# Fitting a helical minibinder to a PTS EIIA domain

How can a small helical protein cover a surface where greasy side chains lie among charges and exposed backbone groups? Burying hydrocarbon is generally favorable, but a polar group taken out of water needs a new partner. This is the problem posed by a site on the PTS EIIA type-2 domain-containing protein from Pseudomonadota.

Target sequence: MMFSAQRVVEFTGSVSRRALLTRLADSLQADGLVKPSFADGVLEREKVYPTGIFMETHSVAIPHTEFEHVNQTGFAIGINLAGVEFQRTDEPEESVVPQIVVMMAIDKTCEKVAIIQSLFALLADRDRVNDIVKMTPEEIAKVFTDAVVTQ

Starting minibinder, 71 residues: NSADLILIQMVIHASQVLGQPYEVAKEFFGDDDEHGEEIDKLIKEFEKAFKKKDRKEMVKVLERIIEIKSQ

The two are predicted to dock like this:
Amino acid sequence: MMFSAQRVVEFTGSVSRRALLTRLADSLQADGLVKPSFADGVLEREKVYPTGIFMETHSVAIPHTEFEHVNQTGFAIGINLAGVEFQRTDEPEESVVPQIVVMMAIDKTCEKVAIIQSLFALLADRDRVNDIVKMTPEEIAKVFTDAVVTQ
Amino acid sequence: NSADLILIQMVIHASQVLGQPYEVAKEFFGDDDEHGEEIDKLIKEFEKAFKKKDRKEMVKVLERIIEIKSQ
């Protein structure tokens, strides 16, 4: 399944960006969606191509790495109550505190721009993002599945 | 504006995720009958900037495409 409650993680304490990214990558690896090399691939790529996105009244992040590290397309979702900073994609000298971090594992057989378009449309909707961060992991997985997969 | 910024970020990130900058940009912008040739040239420039990992140039080219489509 592209989304699963087991890959929804709430971060509430003192957490580094490295620890947040590693935890999300581990959830993907535990479900067999990614190779052991995926976590380091995401960490290195985030340094060079940061994924913090400033949107009007909120922000999100979409960490990912190259398809060589991926067995099967799927996502891990981090709810960032800890306030972990990400650098902005468009202005890497600037940072945001994303409300939601969606770690993407996209395999090379995924040719559908529509999946990514639907994911970004959901994340761009401030009211839905504000609702999502209050939900249970099961509710969150269902919201993303309904918006991205069954569409 | 903010909608343009979001669209630009979507195109760049989708291109990075899929590794297919030309195909992604064509999906987002490539059906403009009025400006098709000019937009296709700019999509090729976007692909060139992507291969060089030149984020500022990618943004600049995508901004130009959006500007043309609003004419």

All structures and binding effects here are computed, not measured, with a model scoring each interface.

## Round 1

Problem: What follows from mutating the binder's leucine 5 to asparagine and isoleucine 6 to phenylalanine in helix 1, and arginine 55 to histidine in helix 4?

Solution: Predicted affinity is about the same, so the starting design stays. Position 5 only grazes the target either way. Phe6 keeps target Met55 and adds Ile53, Phe120 and Ala124, while His55 keeps target Thr89 but loses Tyr49, Asp90, Pro92 and a hydrogen bond. Gains and losses may cancel.

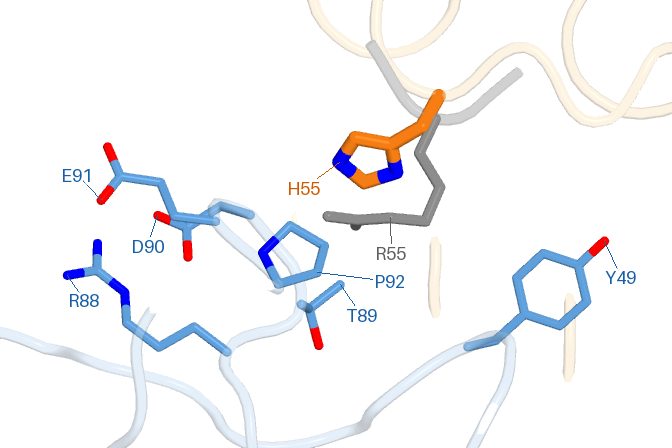
Arginine 55 to histidine, with the old side chain gray, the new one orange, and target residues including Tyr49, Thr89 and Asp90 blue. Throughout, dashed lines are the polar contacts of just the one model drawn; the description keeps to bonds found in a majority of the models.

## Round 2

Problem: What if arginine 55 to histidine is paired instead with serine 2 to histidine, in helix 1?

Solution: The score again finds little difference, and neither mutation is kept. His2 retains serine's contact with target Glu56 and adds a hydrogen bond to the Met55 backbone. His55 bonds to the backbone of target Thr89, as arginine does, but covers less surface, possibly offsetting that gain.

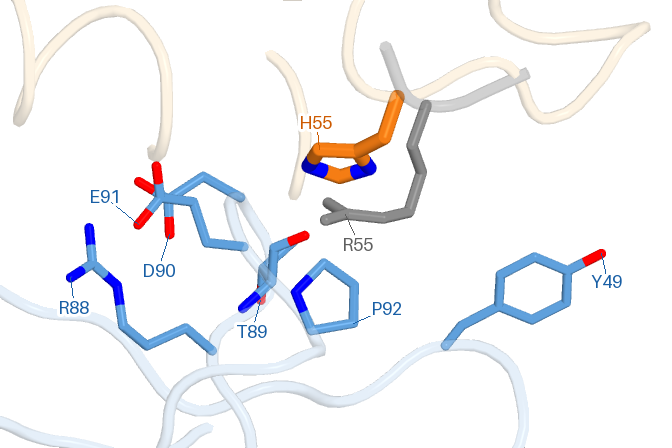
Arginine 55 to histidine, beside target Tyr49, Thr89, Asp90 and Pro92.

## Round 3

Problem: How does the binder respond to leucine 18 to threonine in helix 1, with phenylalanine 28 to tyrosine in helix 2?

Solution: Predicted affinity is higher, and both mutations carry forward. Thr18 keeps leucine's contact with target Val113. Tyr28 stays against target Gln117 but leaves Val113, which binder Val24 now touches. The added hydroxyls may suit a partly exposed surface, though neither mutation can be credited alone.

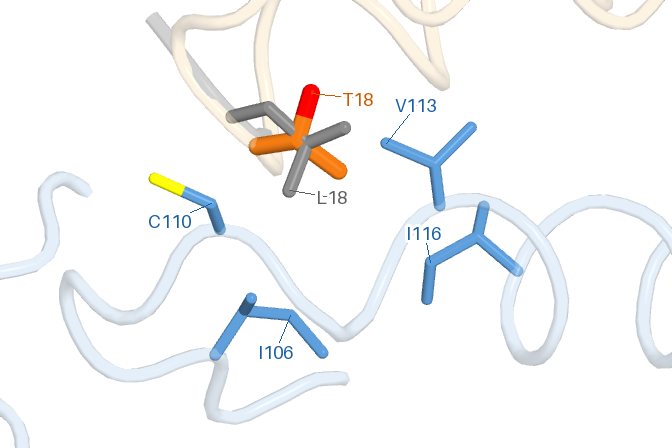
Leucine 18 to threonine, near target Ile106, Cys110, Val113 and Ile116.

## Round 4

Problem: What does tyrosine 28 to arginine do in helix 2?

Solution: It is predicted to destabilize the complex, so tyrosine stays. The ring rests against target Gln117, whereas arginine only brushes it. New contacts from binder Thr18 and Val24 apparently do not compensate, suggesting that a flat ring serves better here than a flexible, charged chain.

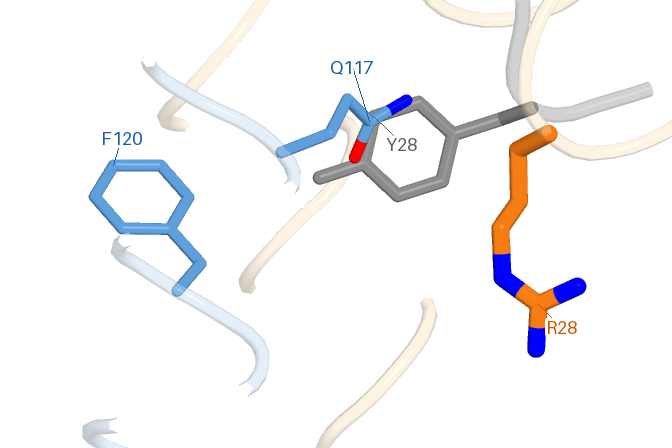
Tyrosine 28 to arginine, with target Gln117 and Phe120.

## Round 5

Problem: In helix 1, glutamine 9 to leucine trades an amide for hydrocarbon. What is the effect?

Solution: Predicted affinity is far lower, and the mutation is dropped. Gln9 lies against target Asp90, but the variant cannot be placed reliably, so its contacts are unknown. Leucine's branched shape may fit poorly here; one substitution cannot show that polarity is required.

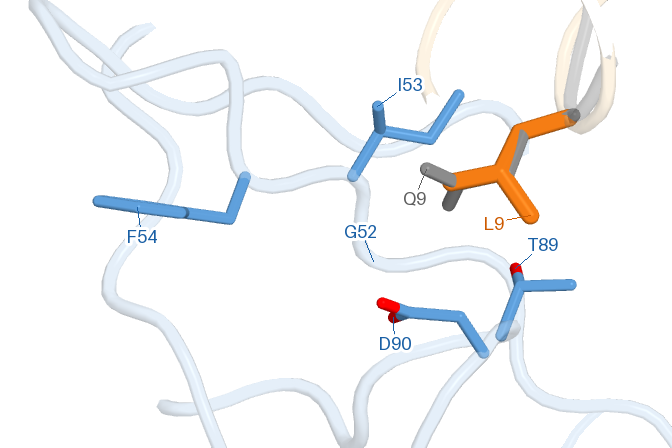
Glutamine 9 to leucine, near target Ile53, Phe54, Thr89 and Asp90.

## Round 6

Problem: How do isoleucine 6 to leucine and methionine 10 to leucine in helix 1 fare alongside glutamate 27 to aspartate in helix 2?

Solution: The variant is inferior by the score and is set aside. Leu6 still meets target Met55, but position 10 loses Met55 and keeps only Phe120. Asp27 hardly reaches target Val113 and Gln117, both of which glutamate contacts. Shorter reach is a plausible cause, although the mutations are not separated.

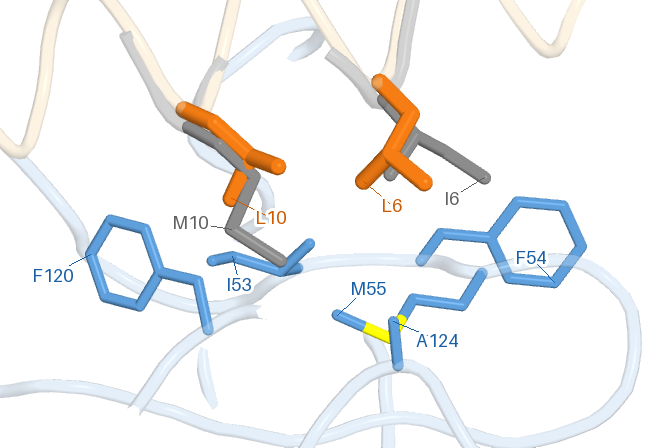
Isoleucine 6 to leucine and methionine 10 to leucine, with target Met55, Phe120 and Ala124.

## Round 7

Problem: What comes of glutamine 16 to arginine, in helix 1?

Solution: The mutation is predicted to destabilize the complex greatly and is not kept. Gln16 hydrogen-bonds to target Arg45, while the variant has no trustworthy modelled arrangement. In this design's geometry, arginine may bring positive charge too close to Arg45.

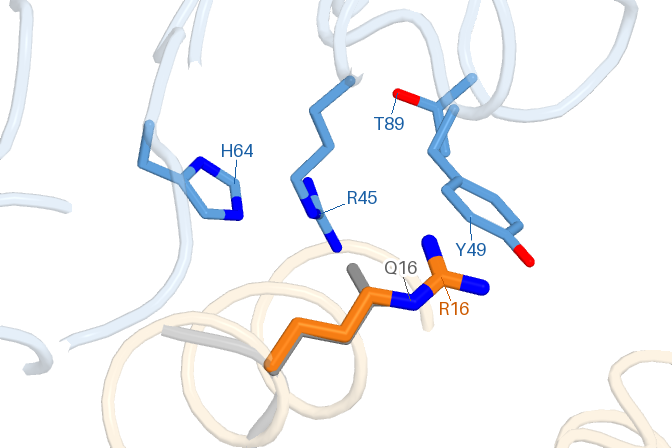
Glutamine 16 to arginine, laid onto the earlier design's pose, with target Arg45, Tyr49, His64 and Thr89.

## Round 8

Problem: How does another helix 1 mutation, glutamine 9 to isoleucine, compare with the best design so far?

Solution: Predicted affinity is essentially unchanged, so Gln9 remains. Isoleucine keeps the contact with target Asp90 and adds Ile53 and Thr89, without evident benefit. Since isoleucine and leucine are both nonpolar and equal in size, their different outcomes suggest that the position of the branch matters.

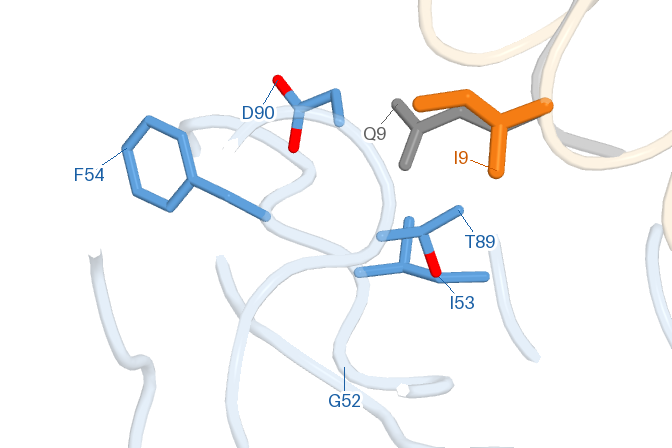
Glutamine 9 to isoleucine, among target Ile53, Phe54, Thr89 and Asp90.

## Round 9

Problem: What results from valine 17 to phenylalanine in helix 1, glutamine 20 to isoleucine in the following loop, and arginine 55 to lysine in helix 4?

Solution: This combination is far inferior by the score and is discarded. Beforehand, Val17 nestles among target His64, Met104, Ile106 and Ile116, Gln20 meets target Cys110 and Val113, and Arg55 makes only glancing contact. A phenyl ring may overcrowd valine's space, but the variant's placement is too uncertain to tell, and either other mutation could contribute.

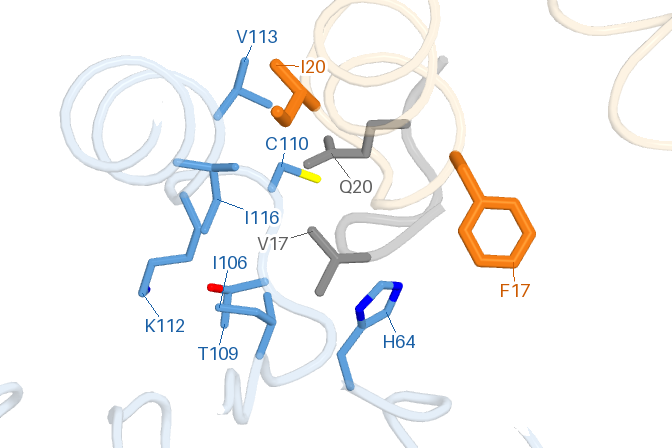
Valine 17 to phenylalanine and glutamine 20 to isoleucine, laid onto the earlier design's pose, near target His64, Ile106, Cys110 and Val113.

## Round 10

Problem: What about alanine 14 to leucine in helix 1, with glutamine 20 to lysine in the loop?

Solution: Predicted affinity is lower, and neither is retained. Ala14 touches target Phe120, whereas the bulkier leucine meets Val113 and Ile116. Lys20 gives up glutamine's contacts with target Cys110 and Val113. Contacts also change as far away as binder Ser2, which loses its hydrogen bond to target Glu56. The cost could lie in a nudged helix or a detached loop.

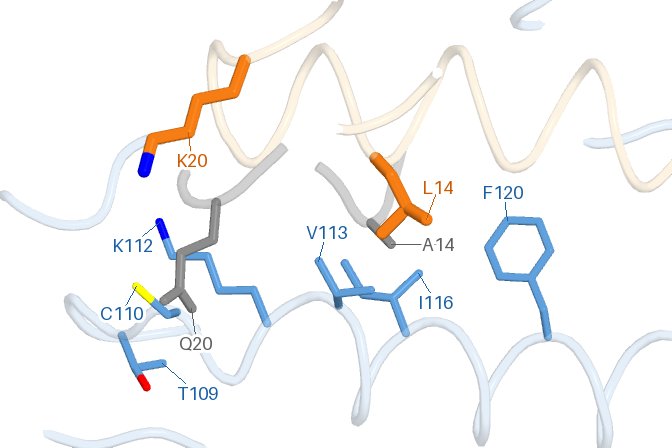
Alanine 14 to leucine and glutamine 20 to lysine, with target Cys110, Val113, Ile116 and Phe120.

## Round 11

Problem: Suppose methionine 10 to leucine in helix 1 joins valine 24 to glutamate and glutamate 27 to aspartate in helix 2. What happens?

Solution: A large destabilization is predicted, so the best design so far stands. No dependable structure emerges. Two of these mutations appear in round 6, where the loss is smaller, which casts suspicion on Glu24. It puts a charge where valine lies against the target's nonpolar Val113, though it is not tested alone.

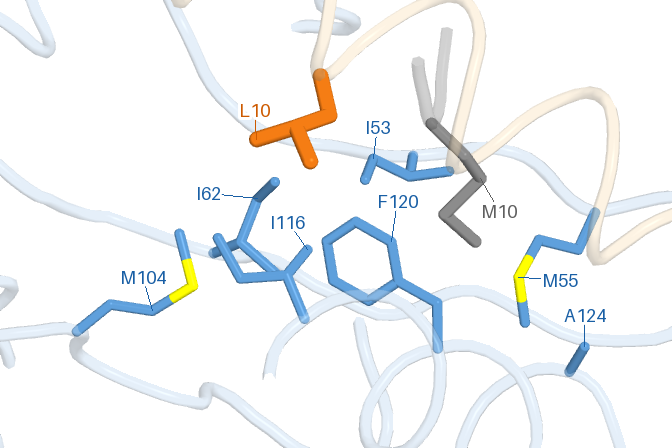
Methionine 10 to leucine, near target Ile53, Met55 and Phe120.

## Round 12

Problem: What is the effect of histidine 13 to leucine, within helix 1?

Solution: Predicted affinity is far higher, making this the best design so far. His13 touches target Thr51, Ile53, Ile62, Thr89 and Phe120, with a hydrogen bond to Thr89. Leucine keeps only Ile62 and Phe120, and the binder shifts: its Leu5 gains target Phe54 and Glu56, and its Ile6 gains Phe120, while some other contacts lapse. Leucine probably suits this greasy patch because it avoids the cost of stripping water from a polar ring. A residue with fewer contacts can be the better fit.

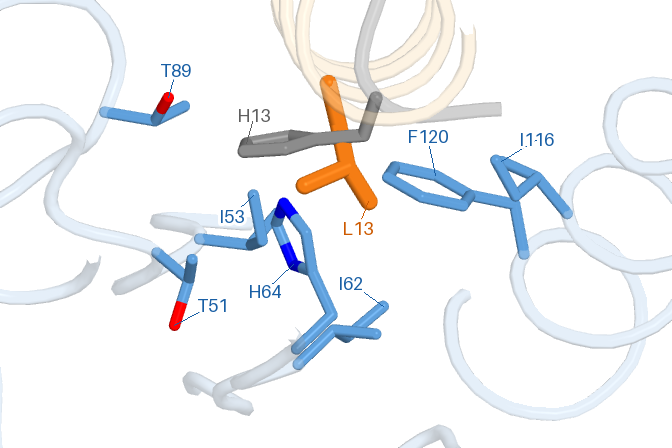
Histidine 13 to leucine, among target Ile53, Ile62, Thr89 and Phe120.

## Round 13

Problem: How do methionine 10 to glutamate and glutamine 16 to arginine in helix 1 fare with lysine 53 to asparagine in a loop?

Solution: Together they are predicted to stabilize the complex, and all carry forward. Glu10 keeps target Phe120 but loses Gln117, while Asn53 largely withdraws from target Val48 and Tyr49. Arg16 preserves glutamine's backbone hydrogen bond to target Arg45 and its contact with Tyr49, and adds bonds to the side chain and backbone of Thr89.

Unlike in round 7, arginine may now reach these partners because of the shift that comes with Leu13. The two accompanying mutations also reduce positive charge, so the credit cannot be assigned.

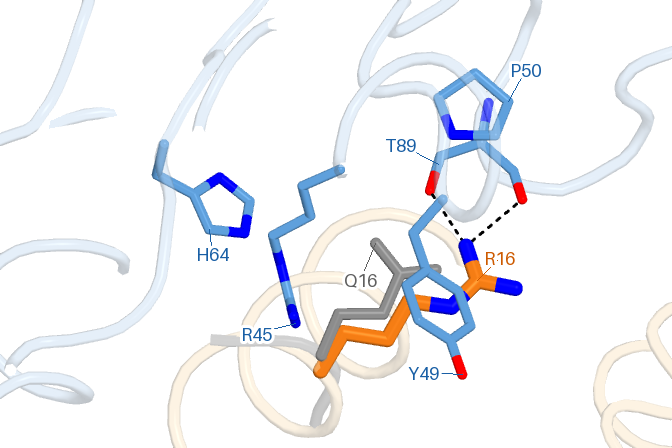
Glutamine 16 to arginine, with target Arg45, Tyr49 and Thr89.

## Round 14

Problem: What do asparagine 1 to serine, at the binder's tip, and serine 70 to alanine, in helix 4, do?

Solution: The designs are about level by the score, and neither mutation is adopted. Neither position has a lasting target contact before or after, which probably explains the indifference.

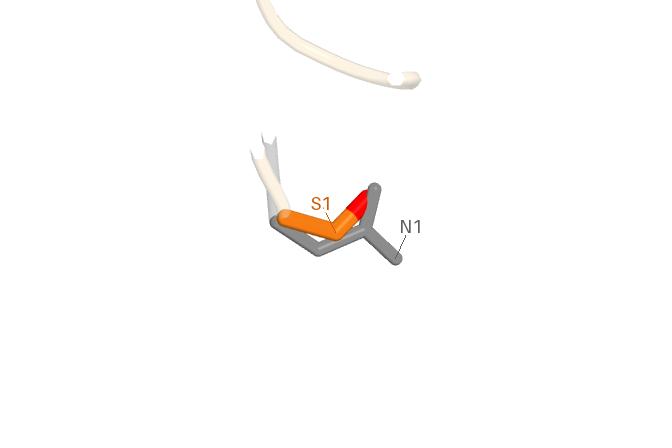
Asparagine 1 to serine, with no target residue close enough to draw.

## Round 15

Problem: What if asparagine 1 to serine comes with serine 2 to alanine, at the start of helix 1?

Solution: Predicted affinity hardly moves, so the pair is left behind. Position 1 stays free of the target, and Ala2 rests against target Glu56 as serine does. The hydroxyl seems to add little.

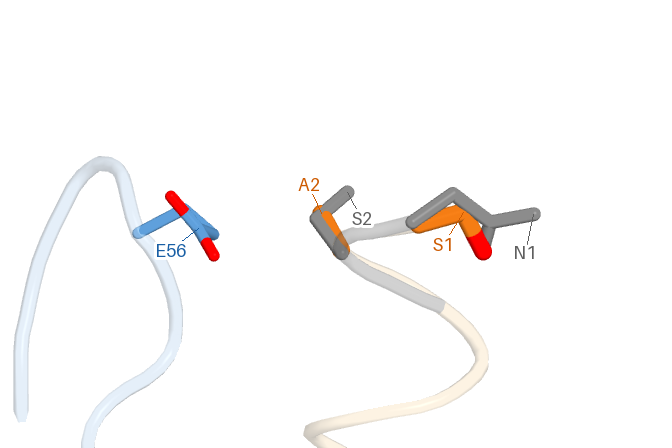
Serine 2 to alanine and asparagine 1 to serine, beside target Glu56.

## Round 16

Problem: Where do glutamine 9 to histidine in helix 1 and tyrosine 28 to lysine in helix 2 lead?

Solution: The variant is far inferior by the score and is rejected. His9 gains a hydrogen bond to target Asp90 and contact with Phe120, but loses glutamine's bond to the Phe54 backbone. Lys28 loses tyrosine's contact with target Val113 and only skims Gln117. That echoes round 4, although either mutation may bear the cost.

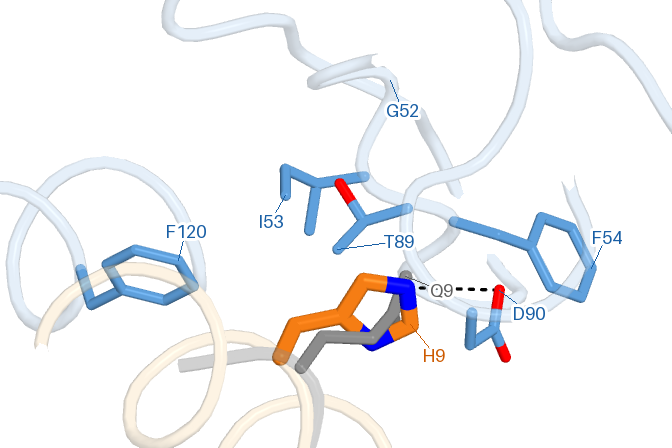
Glutamine 9 to histidine, near target Ile53, Phe54, Asp90 and Phe120.

## Round 17

Problem: What does serine 2 to alanine do by itself in helix 1?

Solution: No appreciable change in stability is predicted, and serine stays. Both side chains touch target Glu56, supporting the inference that this hydroxyl is dispensable.

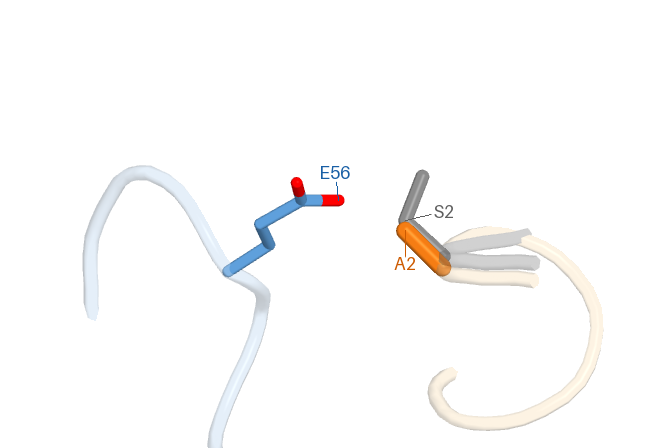
Serine 2 to alanine, next to target Glu56.

## What this target wants from a binder

The overall best design comes from round 13: NSADLILIQEVILASRVTGQPYEVAKEYFGDDDEHGEEIDKLIKEFEKAFKKNDRKEMVKVLERIIEIKSQ

It carries Glu10, Leu13, Arg16, Thr18, Tyr28 and Asn53. Its predicted affinity is far higher than the starting design's, and its interface is modelled with confidence.

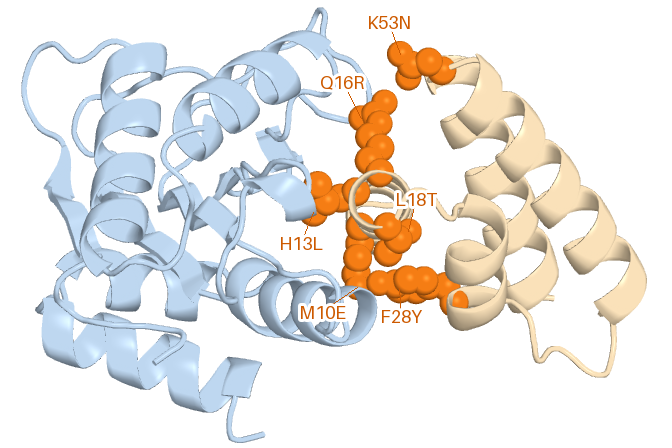
The whole final complex, with the target pale blue, the binder pale orange, and side chains that differ from the start as orange spheres.

The predictions favor a nonpolar face on binder helix 1. The clearest evidence is for Leu13, against target Ile62 and Phe120. Around it, binder Leu5 and Ile6 cover target Phe54, Met55 and Ala124, while the compact Ala14 and Val17 meet target Ile116.

Polar side chains appear to suit the borders, where they find partners. Binder Gln9 bonds to the backbone of target Phe54, though isoleucine is tolerated in an earlier design. Binder Arg16 bonds to target Thr89, but is favored only in the later combination that includes Leu13. Binder Arg55 reaches the backbone of target Val48. On helix 2, the predictions favor an aromatic ring at position 28, against target Val113 and Gln117.

They disfavor leucine at binder position 9 and a flexible positive side chain at 28. More tentatively, since these mutations come in groups, they argue against extra bulk at 14 and 17, a negative charge at 24, and shorter reach at 10 and 27. The binder's ends appear to tolerate small changes.